# Reshaping a minibinder for a cyanobacterial DUF1995 protein

We start with a 90-residue helical minibinder that lays its second and third helices against a DUF1995 domain-containing protein from Cyanobacteriota. Every structure and outcome we discuss comes from computer prediction, with no assay behind it.

Here is the target: MSLPVPSTIDEAITEAIAATQRALNDGYRRIQVELAVPEIALQAQAIALEFSQLFADQGLGLRIIFPDTGAAALAKRDWGEVPFQIGDLGSRYTPIDRKITESDQVFLVVSPSAVEVQSVEKLCELAGDRPVVLLIPQLEDLSIVGIGYAARQLRQRFLSTLFSAYYFRPLDEAVVLRSHPSQWQVLLEKGEDYELLTELPEKPVGEALERLLMEGTNPQQLGSESTSPSPKRGGIMANLNRFLKALSQ

And here is the starting design: MSFEEAFDEYLELAGEKFEFMFEEAKEKGASDEAVEDAFEQIERMRQRFELVMNEYGNVTGENYELLDKVFDLARNSLEAFIEKFREENE

Predicted starting complex, target first:
Amino acid sequence: MSLPVPSTIDEAITEAIAATQRALNDGYRRIQVELAVPEIALQAQAIALEFSQLFADQGLGLRIIFPDTGAAALAKRDWGEVPFQIGDLGSRYTPIDRKITESDQVFLVVSPSAVEVQSVEKLCELAGDRPVVLLIPQLEDLSIVGIGYAARQLRQRFLSTLFSAYYFRPLDEAVVLRSHPSQWQVLLEKGEDYELLTELPEKPVGEALERLLMEGTNPQQLGSESTSPSPKRGGIMANLNRFLKALSQ
Amino acid sequence: MSFEEAFDEYLELAGEKFEFMFEEAKEKGASDEAVEDAFEQIERMRQRFELVMNEYGNVTGENYELLDKVFDLARNSLEAFIEKFREENE
């Protein structure tokens, strides 16, 4: 059964919340929610605030953690009074273990990057059985640490322990989508709808993804769609542009 | 101009404000460690937003509207950090 493709950030977050709840019910405690769109960092506060609804019954037991003190301070100013706690991932002189308490029940980490990845790993260790949900993480920097021994050790030591509850990646005329307990789905744009191309147990990336898209869109080499003056970004790109425009509002 | 160059130019223009902030904090009893930590946090924010800008530049090319919005977010976050630092050292 193919997953419905979100056309707004609210739709994606609504489903991500449901998928995260299902993952928690299945015993996962280190969860990530991935929205692999270029501009998503601009919406980090809005995403966090909406996602906090999953933990509304925790009250002050919920701690929403921003990457640094500046981002946390900005959220406090923008949100005013909130029914949860706001923190940050700390620094060398005030490390993450000083930023959390035993009364914290669940952690929602907002837009962590490769710069903070060691603090995120430490947080997950300190949390123990308490849930840690990473919202729109980008924990690897392939331009700096990409393919060496250290990057492989980070993947094996830490990144492999993270459970992907939700994943959304819009592509040209395709989408990669996961909502736990569904596997990763590759969906192709067909007019104004999507058609399931395949399901995979692992995230399709790189040459594997390109191969799948070529096989699924195997149009006749002769008489390719280039004879049409229409933009090749019909239905899916219109939905993506609408989604991206909502981010820029 | 690269994001690094634009952000460095912003830091130069705001440099007197940063110097005043750090000197004010030291006058009010902030330790050398607190000032070093603040400087390190500013550098980490710079690194994080550089990663964001590089990713957007690689994907979107020269989308100036998007790059301006990311730069504004970085500036707002840095200014919020500065205000928080001042409050903690009053």

Helix 2 runs from the target's S91, R92 and Y93 loop, past D68 and V115, to P38 and E39. Helix 3 rests on the target's L42 and its helical stretch from T69 to L74. We compare each candidate with the working design, the best one so far.

## D37L+E40D+M45H

Binder D37 hydrogen-bonds to target S91 and touches Y93, binder E40 forms a salt bridge with target R92, and binder M45 lies against target D68.

In our computational screen, D37L+E40D+M45H is predicted to weaken binding sharply. No reliable pose emerges, so we can only infer a cause: leucine cannot keep the hydrogen bond, and the shorter aspartate may fall short of the arginine. We keep the starting design.

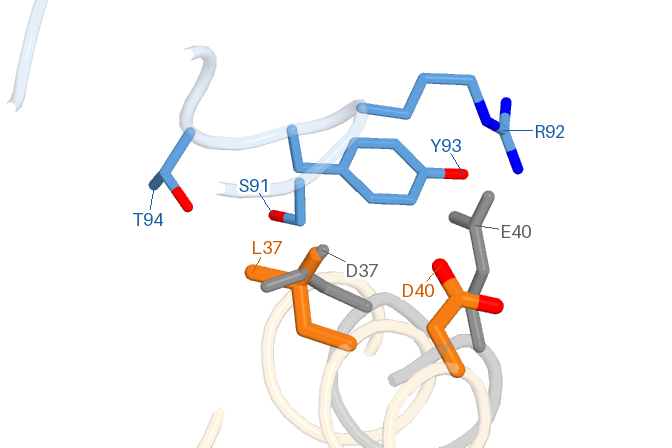
D37L and E40D, overlaid on the earlier pose near target S91, R92 and Y93, with old side chains gray, new ones orange and target residues blue. Dashes in these pictures mark polar contacts in a single prediction; a bond that most other predictions lack is treated as absent in the text.

## L51F+F81H

Binder L51 touches target D141, and binder F81 touches target T69.

The L51F+F81H change is neutral for predicted binding. The new phenylalanine spreads across target S113, A114, Q138 and D141, while the histidine finds no lasting partner. The binder shifts, bringing helix 1 onto target A41 and L42 but loosening parts of helix 2. Gains and losses may cancel, and we keep neither substitution.

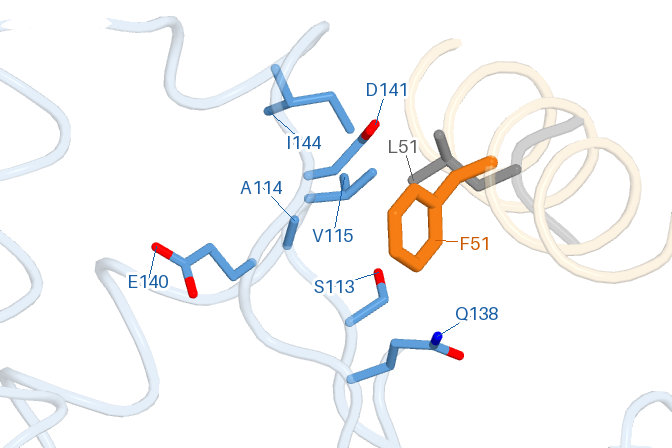
L51F beside target S113, A114, Q138 and D141.

## R44K+Y56L

Binder R44 touches target V115 and hydrogen-bonds to its backbone. Binder Y56 covers target P38 and E39, bonding to the backbone of E39 and I40.

R44K+Y56L likely favors complex formation. The lysine still touches V115 but now bonds to the backbone of target G90, and the leucine keeps P38. As the pose shifts, binder E40 and Q41 gain backbone hydrogen bonds to target R92 and T69, respectively. Smaller side chains may let the helix settle better, though we cannot divide the credit. This becomes the working design.

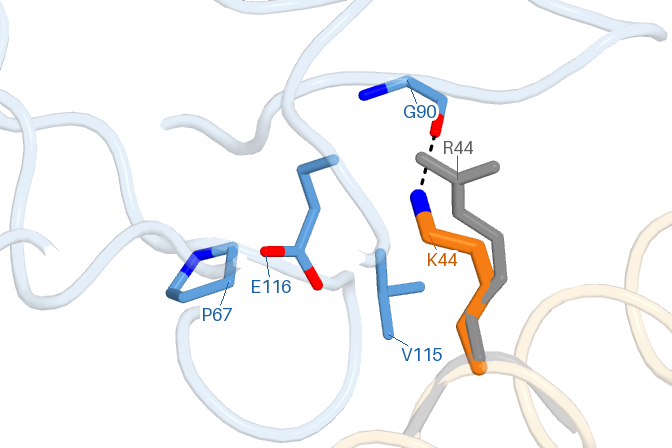
R44K near target G90 and V115, with the old binder overlaid on the new pose.

## E40Q+E62W

Binder E40 now touches target S91 and holds R92 by both backbone and side chain. Binder E62 sits in a loop without a regular target partner.

The E40Q+E62W variant is predicted to bind the target worse. Glutamine touches only target Y93, and the tryptophan finds nothing steady. Since glutamine is about the size of glutamate, the missing charge is a plausible cause. We discard the pair.

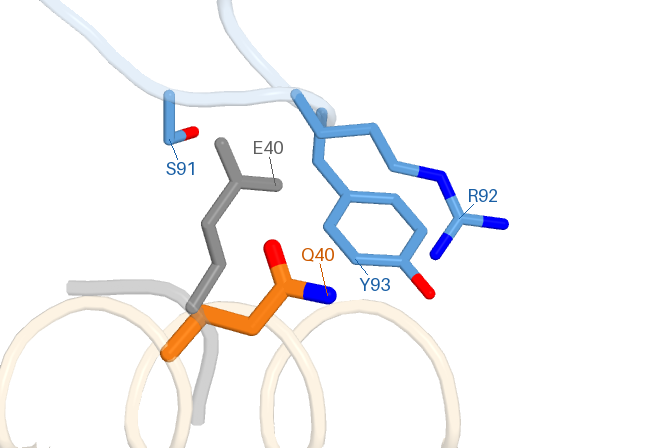
E40Q beside target S91, R92 and Y93.

## E40V+E62T+K69V

Alongside binder E40, the partner of target R92, and the loop residue E62, we change binder K69, which leans on target L42.

Our screen predicts weaker binding for E40V+E62T+K69V. Valine 40 likewise reaches only target Y93, valine 69 merely grazes L42, L244 and L247, and the threonine stays uninvolved. Losing R92 again suggests that this salt bridge matters. The working design stands.

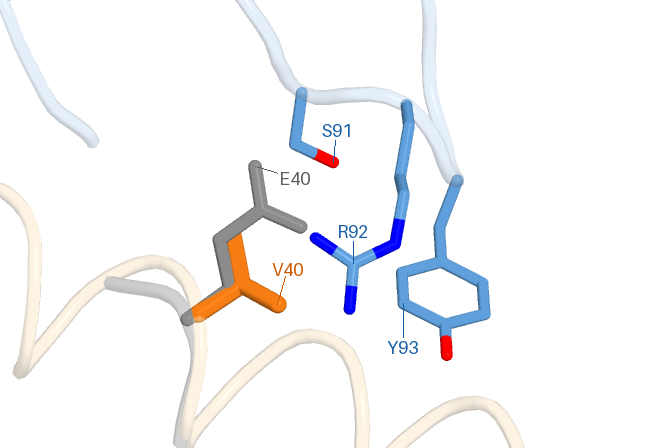
E40V near target S91, R92 and Y93, with the old binder overlaid on the new pose.

## Q41N+S77T

Binder Q41 hydrogen-bonds to both the side chain and backbone of target T69. Binder S77 only brushes target G70 and L74.

The Q41N+S77T change makes little difference to computed binding. In a shifted pose, the shorter asparagine loses those bonds, while threonine settles against target G70 and A71. Its extra methyl group may offset the loss. We carry neither forward.

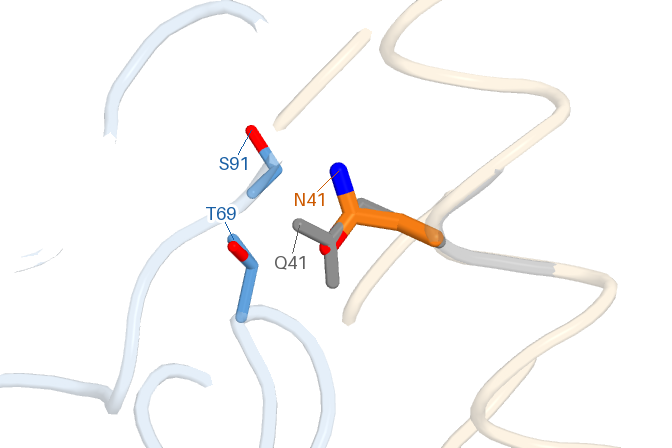
Q41N near target T69 and S91, with the old binder overlaid on the new pose.

## Y10F+Q47R

Binder Y10, on helix 1, has no consistent target contact, and binder Q47 rests against target V115.

Y10F+Q47R likely leaves complex formation unaffected. The phenylalanine stays out of the interface, and arginine touches V115 just as glutamine does. Either long side chain can apparently supply that contact, and the working design stays.

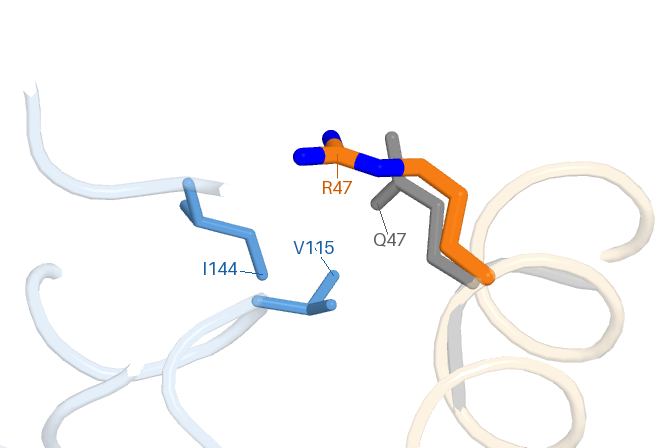
Q47R near target V115 and I144, with the old binder overlaid on the new pose.

## Y10K+Q41E+E62Y

Binder Y10 and E62 lack steady target partners, while binder Q41 bonds to target T69.

The Y10K+Q41E+E62Y variant binds the target worse in the prediction. Positions 10 and 62 remain uninvolved. Glutamate 41 keeps the T69 bonds but puts negative charge near target D68, and binder E40 loses its hold on target S91 and the R92 backbone. Repulsion is a reasonable suspect, so keeping hydrogen bonds may not be enough. We drop all three.

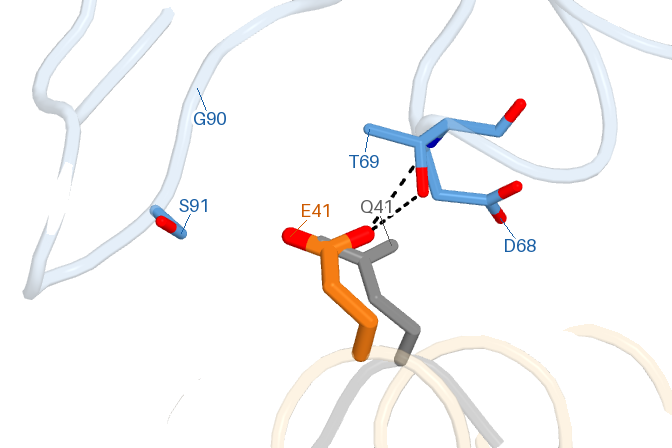
Q41E among target D68, T69, G90 and S91.

## R48Y+A80L

Binder R48 forms a salt bridge with target D68, touches P67 and E116, and bonds to the S111 backbone. Binder A80 sits against target A73 and L74.

In the screen, R48Y+A80L is predicted to weaken binding greatly. Tyrosine touches only target S113, while leucine keeps alanine's contacts and adds target R77. The pose shifts, and binder E40 loses its salt bridge to target R92. The bulky ring may fit poorly between the acidic residues, although leucine could also push the binder aside. We keep neither.

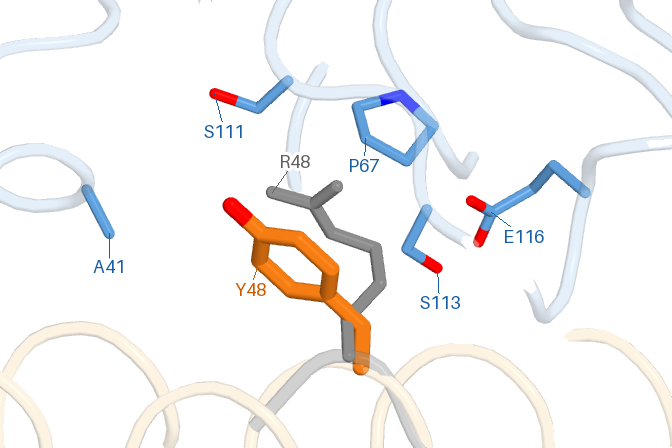
R48Y near target P67, S111, S113 and E116, with the old binder overlaid on the new pose.

## F7K+R48H+K84E

Binder F7 has no lasting target contact, R48 pairs with target D68, and binder K84 touches target T69 and A73.

The F7K+R48H+K84E change helps predicted binding. Histidine nestles against target P67, D68 and V115 and hydrogen-bonds to D68 and E116, so a compact polar ring seems to suit this spot. Glutamate 84 keeps A73 and forms a salt bridge with target K76, whose charge would repel a lysine. Lysine 7 stays off the interface. Either new interaction could contribute, and all three substitutions enter the working design.

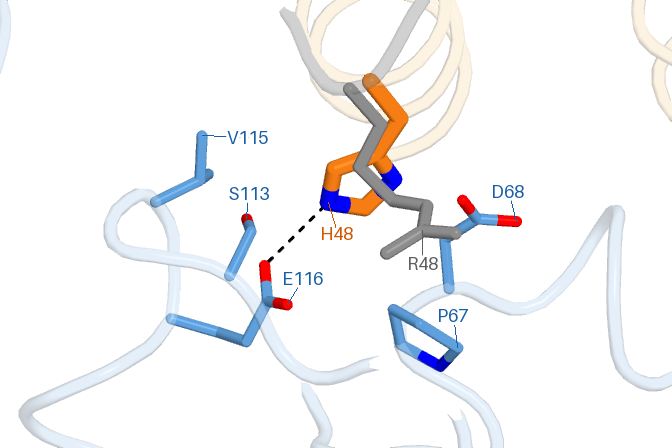
R48H among target P67, D68, V115 and E116, with the old binder overlaid on the new pose.

## F81K+E84F

Binder F81 lies against target T69, and binder E84 touches target A73 and pairs with K76.

F81K+E84F likely disfavors complex formation, and strongly. The binder can no longer be placed with confidence. Giving up both a hydrophobic contact and a salt bridge may unseat the end of helix 3. We set this candidate aside.

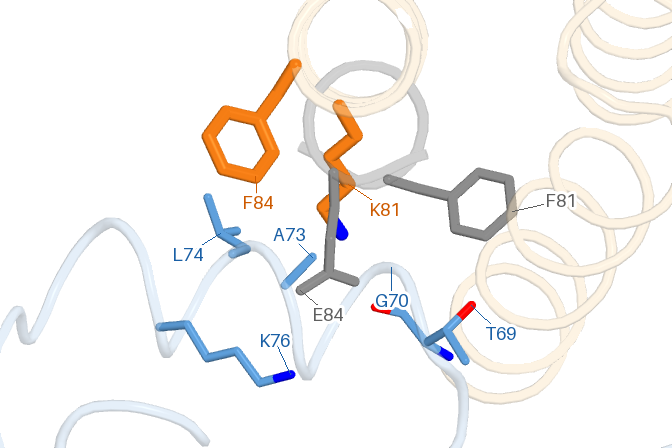
E84F and F81K, overlaid on the earlier pose near target T69, A73 and K76.

## E36D+D37P+F81I

Binder E36 hydrogen-bonds to target Y93, D37 to target S91, and binder F81 touches target T69.

The E36D+D37P+F81I variant is expected to bind the target far worse. Aspartate and proline still touch Y93, but both hydrogen bonds vanish, and isoleucine moves to target G70. Binder H48 also lets go of target D68. Lost polar contacts, perhaps with proline distorting helix 2, could explain this. Nothing carries forward.

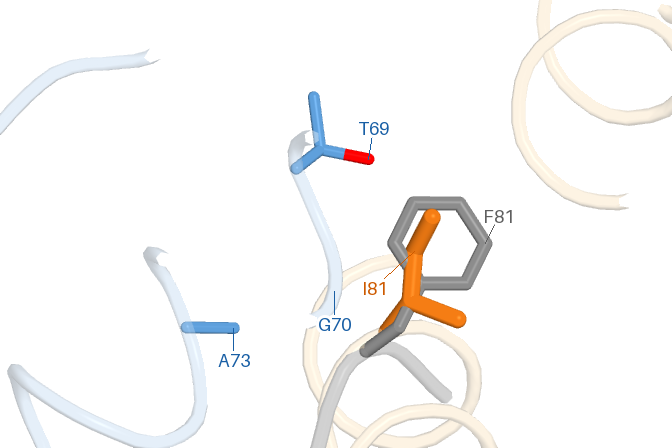
F81I beside target T69, G70 and A73.

## E36D+L51R+F81P

Here we change binder E36 and F81, which meet target Y93 and T69, plus binder L51, which now only skims target S113, V115, D141 and I144.

Our screen predicts much weaker binding for E36D+L51R+F81P. With no trustworthy pose, contacts cannot tell us why. Proline removes the aromatic ring and may disturb helix 3, but the other substitutions remain suspects. The working design is unchanged.

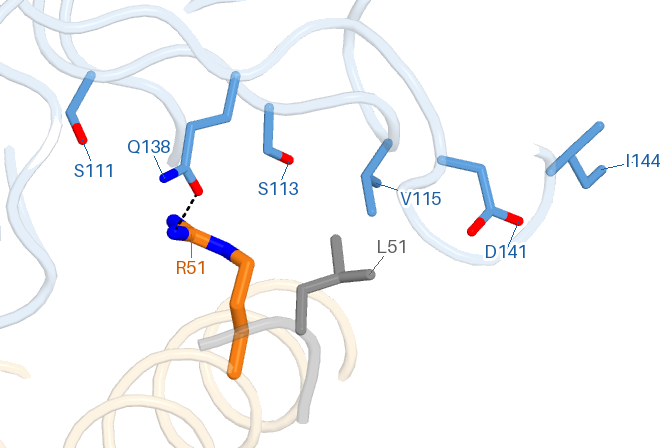
L51R near target S113, V115, D141 and I144.

## L67K+A80P

Binder L67 makes no regular target contact, while binder A80 faces target A73 and L74.

The L67K+A80P change helps binding in the model. Lysine remains off the interface, and proline keeps A73 and L74 while adding target R77. Binder S77 gains contact with target L74, and binder F81 with target G70. Leucine 80 also reaches R77, so that contact alone is an unlikely explanation. Proline may instead adjust how the helix sits, though we never see it without L67K. We adopt both.

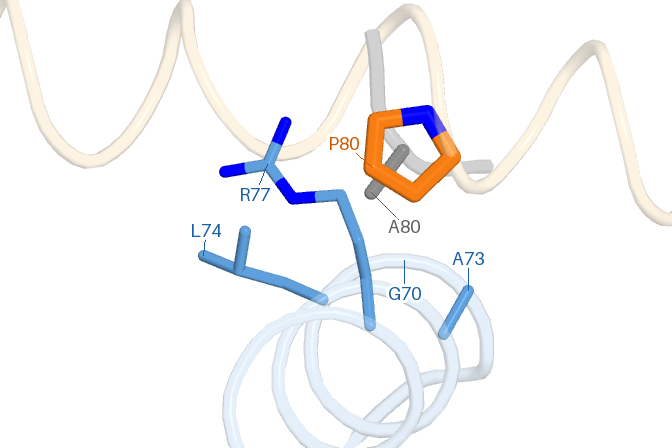
A80P against target A73, L74 and R77.

## S77N+F81Q+E84H

Binder S77 touches target G70 and L74, F81 covers target T69 and G70, and binder E84 pairs with target K76.

S77N+F81Q+E84H likely disfavors complex formation by a wide margin. None of the new residues holds the target. The pose shifts, helix 1 makes new contacts, and binder H48 loses its bond to target D68. Helix 3 seems to have lost its footing, and we reject the set.

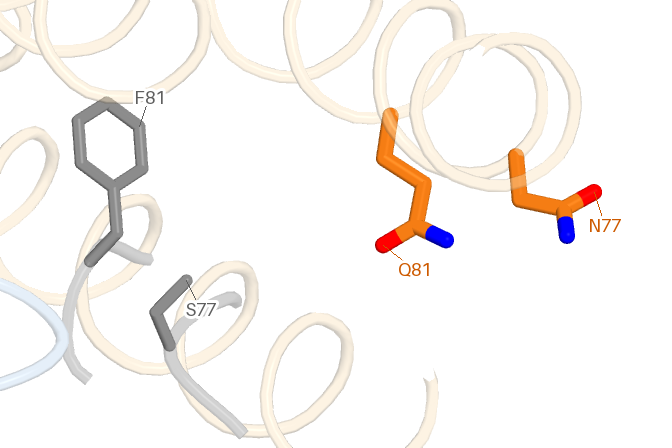
F81Q and S77N, with the old binder overlaid on the new pose and no target residue near enough to draw.

## What this target wants

Our best design carries F7K+R44K+R48H+Y56L+L67K+A80P+K84E. It has a confidently modelled interface and is predicted to bind far better than the start.

Here is its sequence: MSFEEAKDEYLELAGEKFEFMFEEAKEKGASDEAVEDAFEQIEKMRQHFELVMNELGNVTGENYELKDKVFDLARNSLEPFIEEFREENE

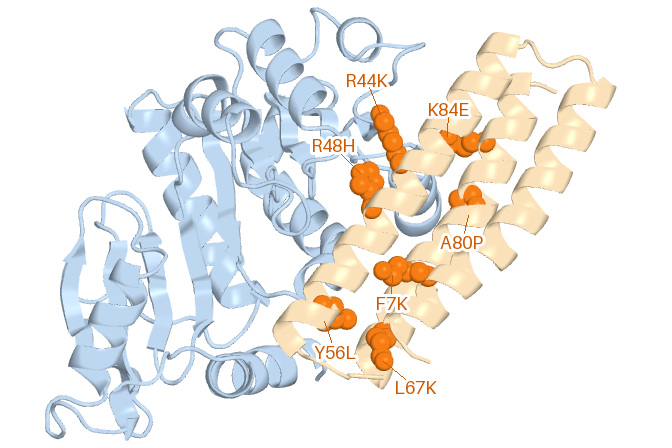
The final complex, with the target pale blue, the binder pale orange and side chains that differ from the start as orange spheres.

Since substitutions always come in groups, our lessons about single positions are inferences. On binder helix 2, the predictions favor well-matched polar side chains: aspartate 37 for target S91, glutamate 40 for R92, a neutral amide at 41 near T69, lysine 44 for the G90 backbone, and histidine 48 for D68 and E116. Leucine 56 suffices against target P38.

On helix 3, they favor nonpolar contact with target L42 from binder K69, V70 and L73, and compact residues at 77 and 80 against target G70, A73 and L74. They also favor glutamate 84 opposite target K76, and phenylalanine 81 over T69, where only the likewise aromatic histidine appears in a candidate that holds level.

The predictions argue against removing the charge at binder position 40, placing an acid at 41 near target D68, putting tyrosine at 48 or proline at 37, and stripping the ring at 81 and the charge at 84 together.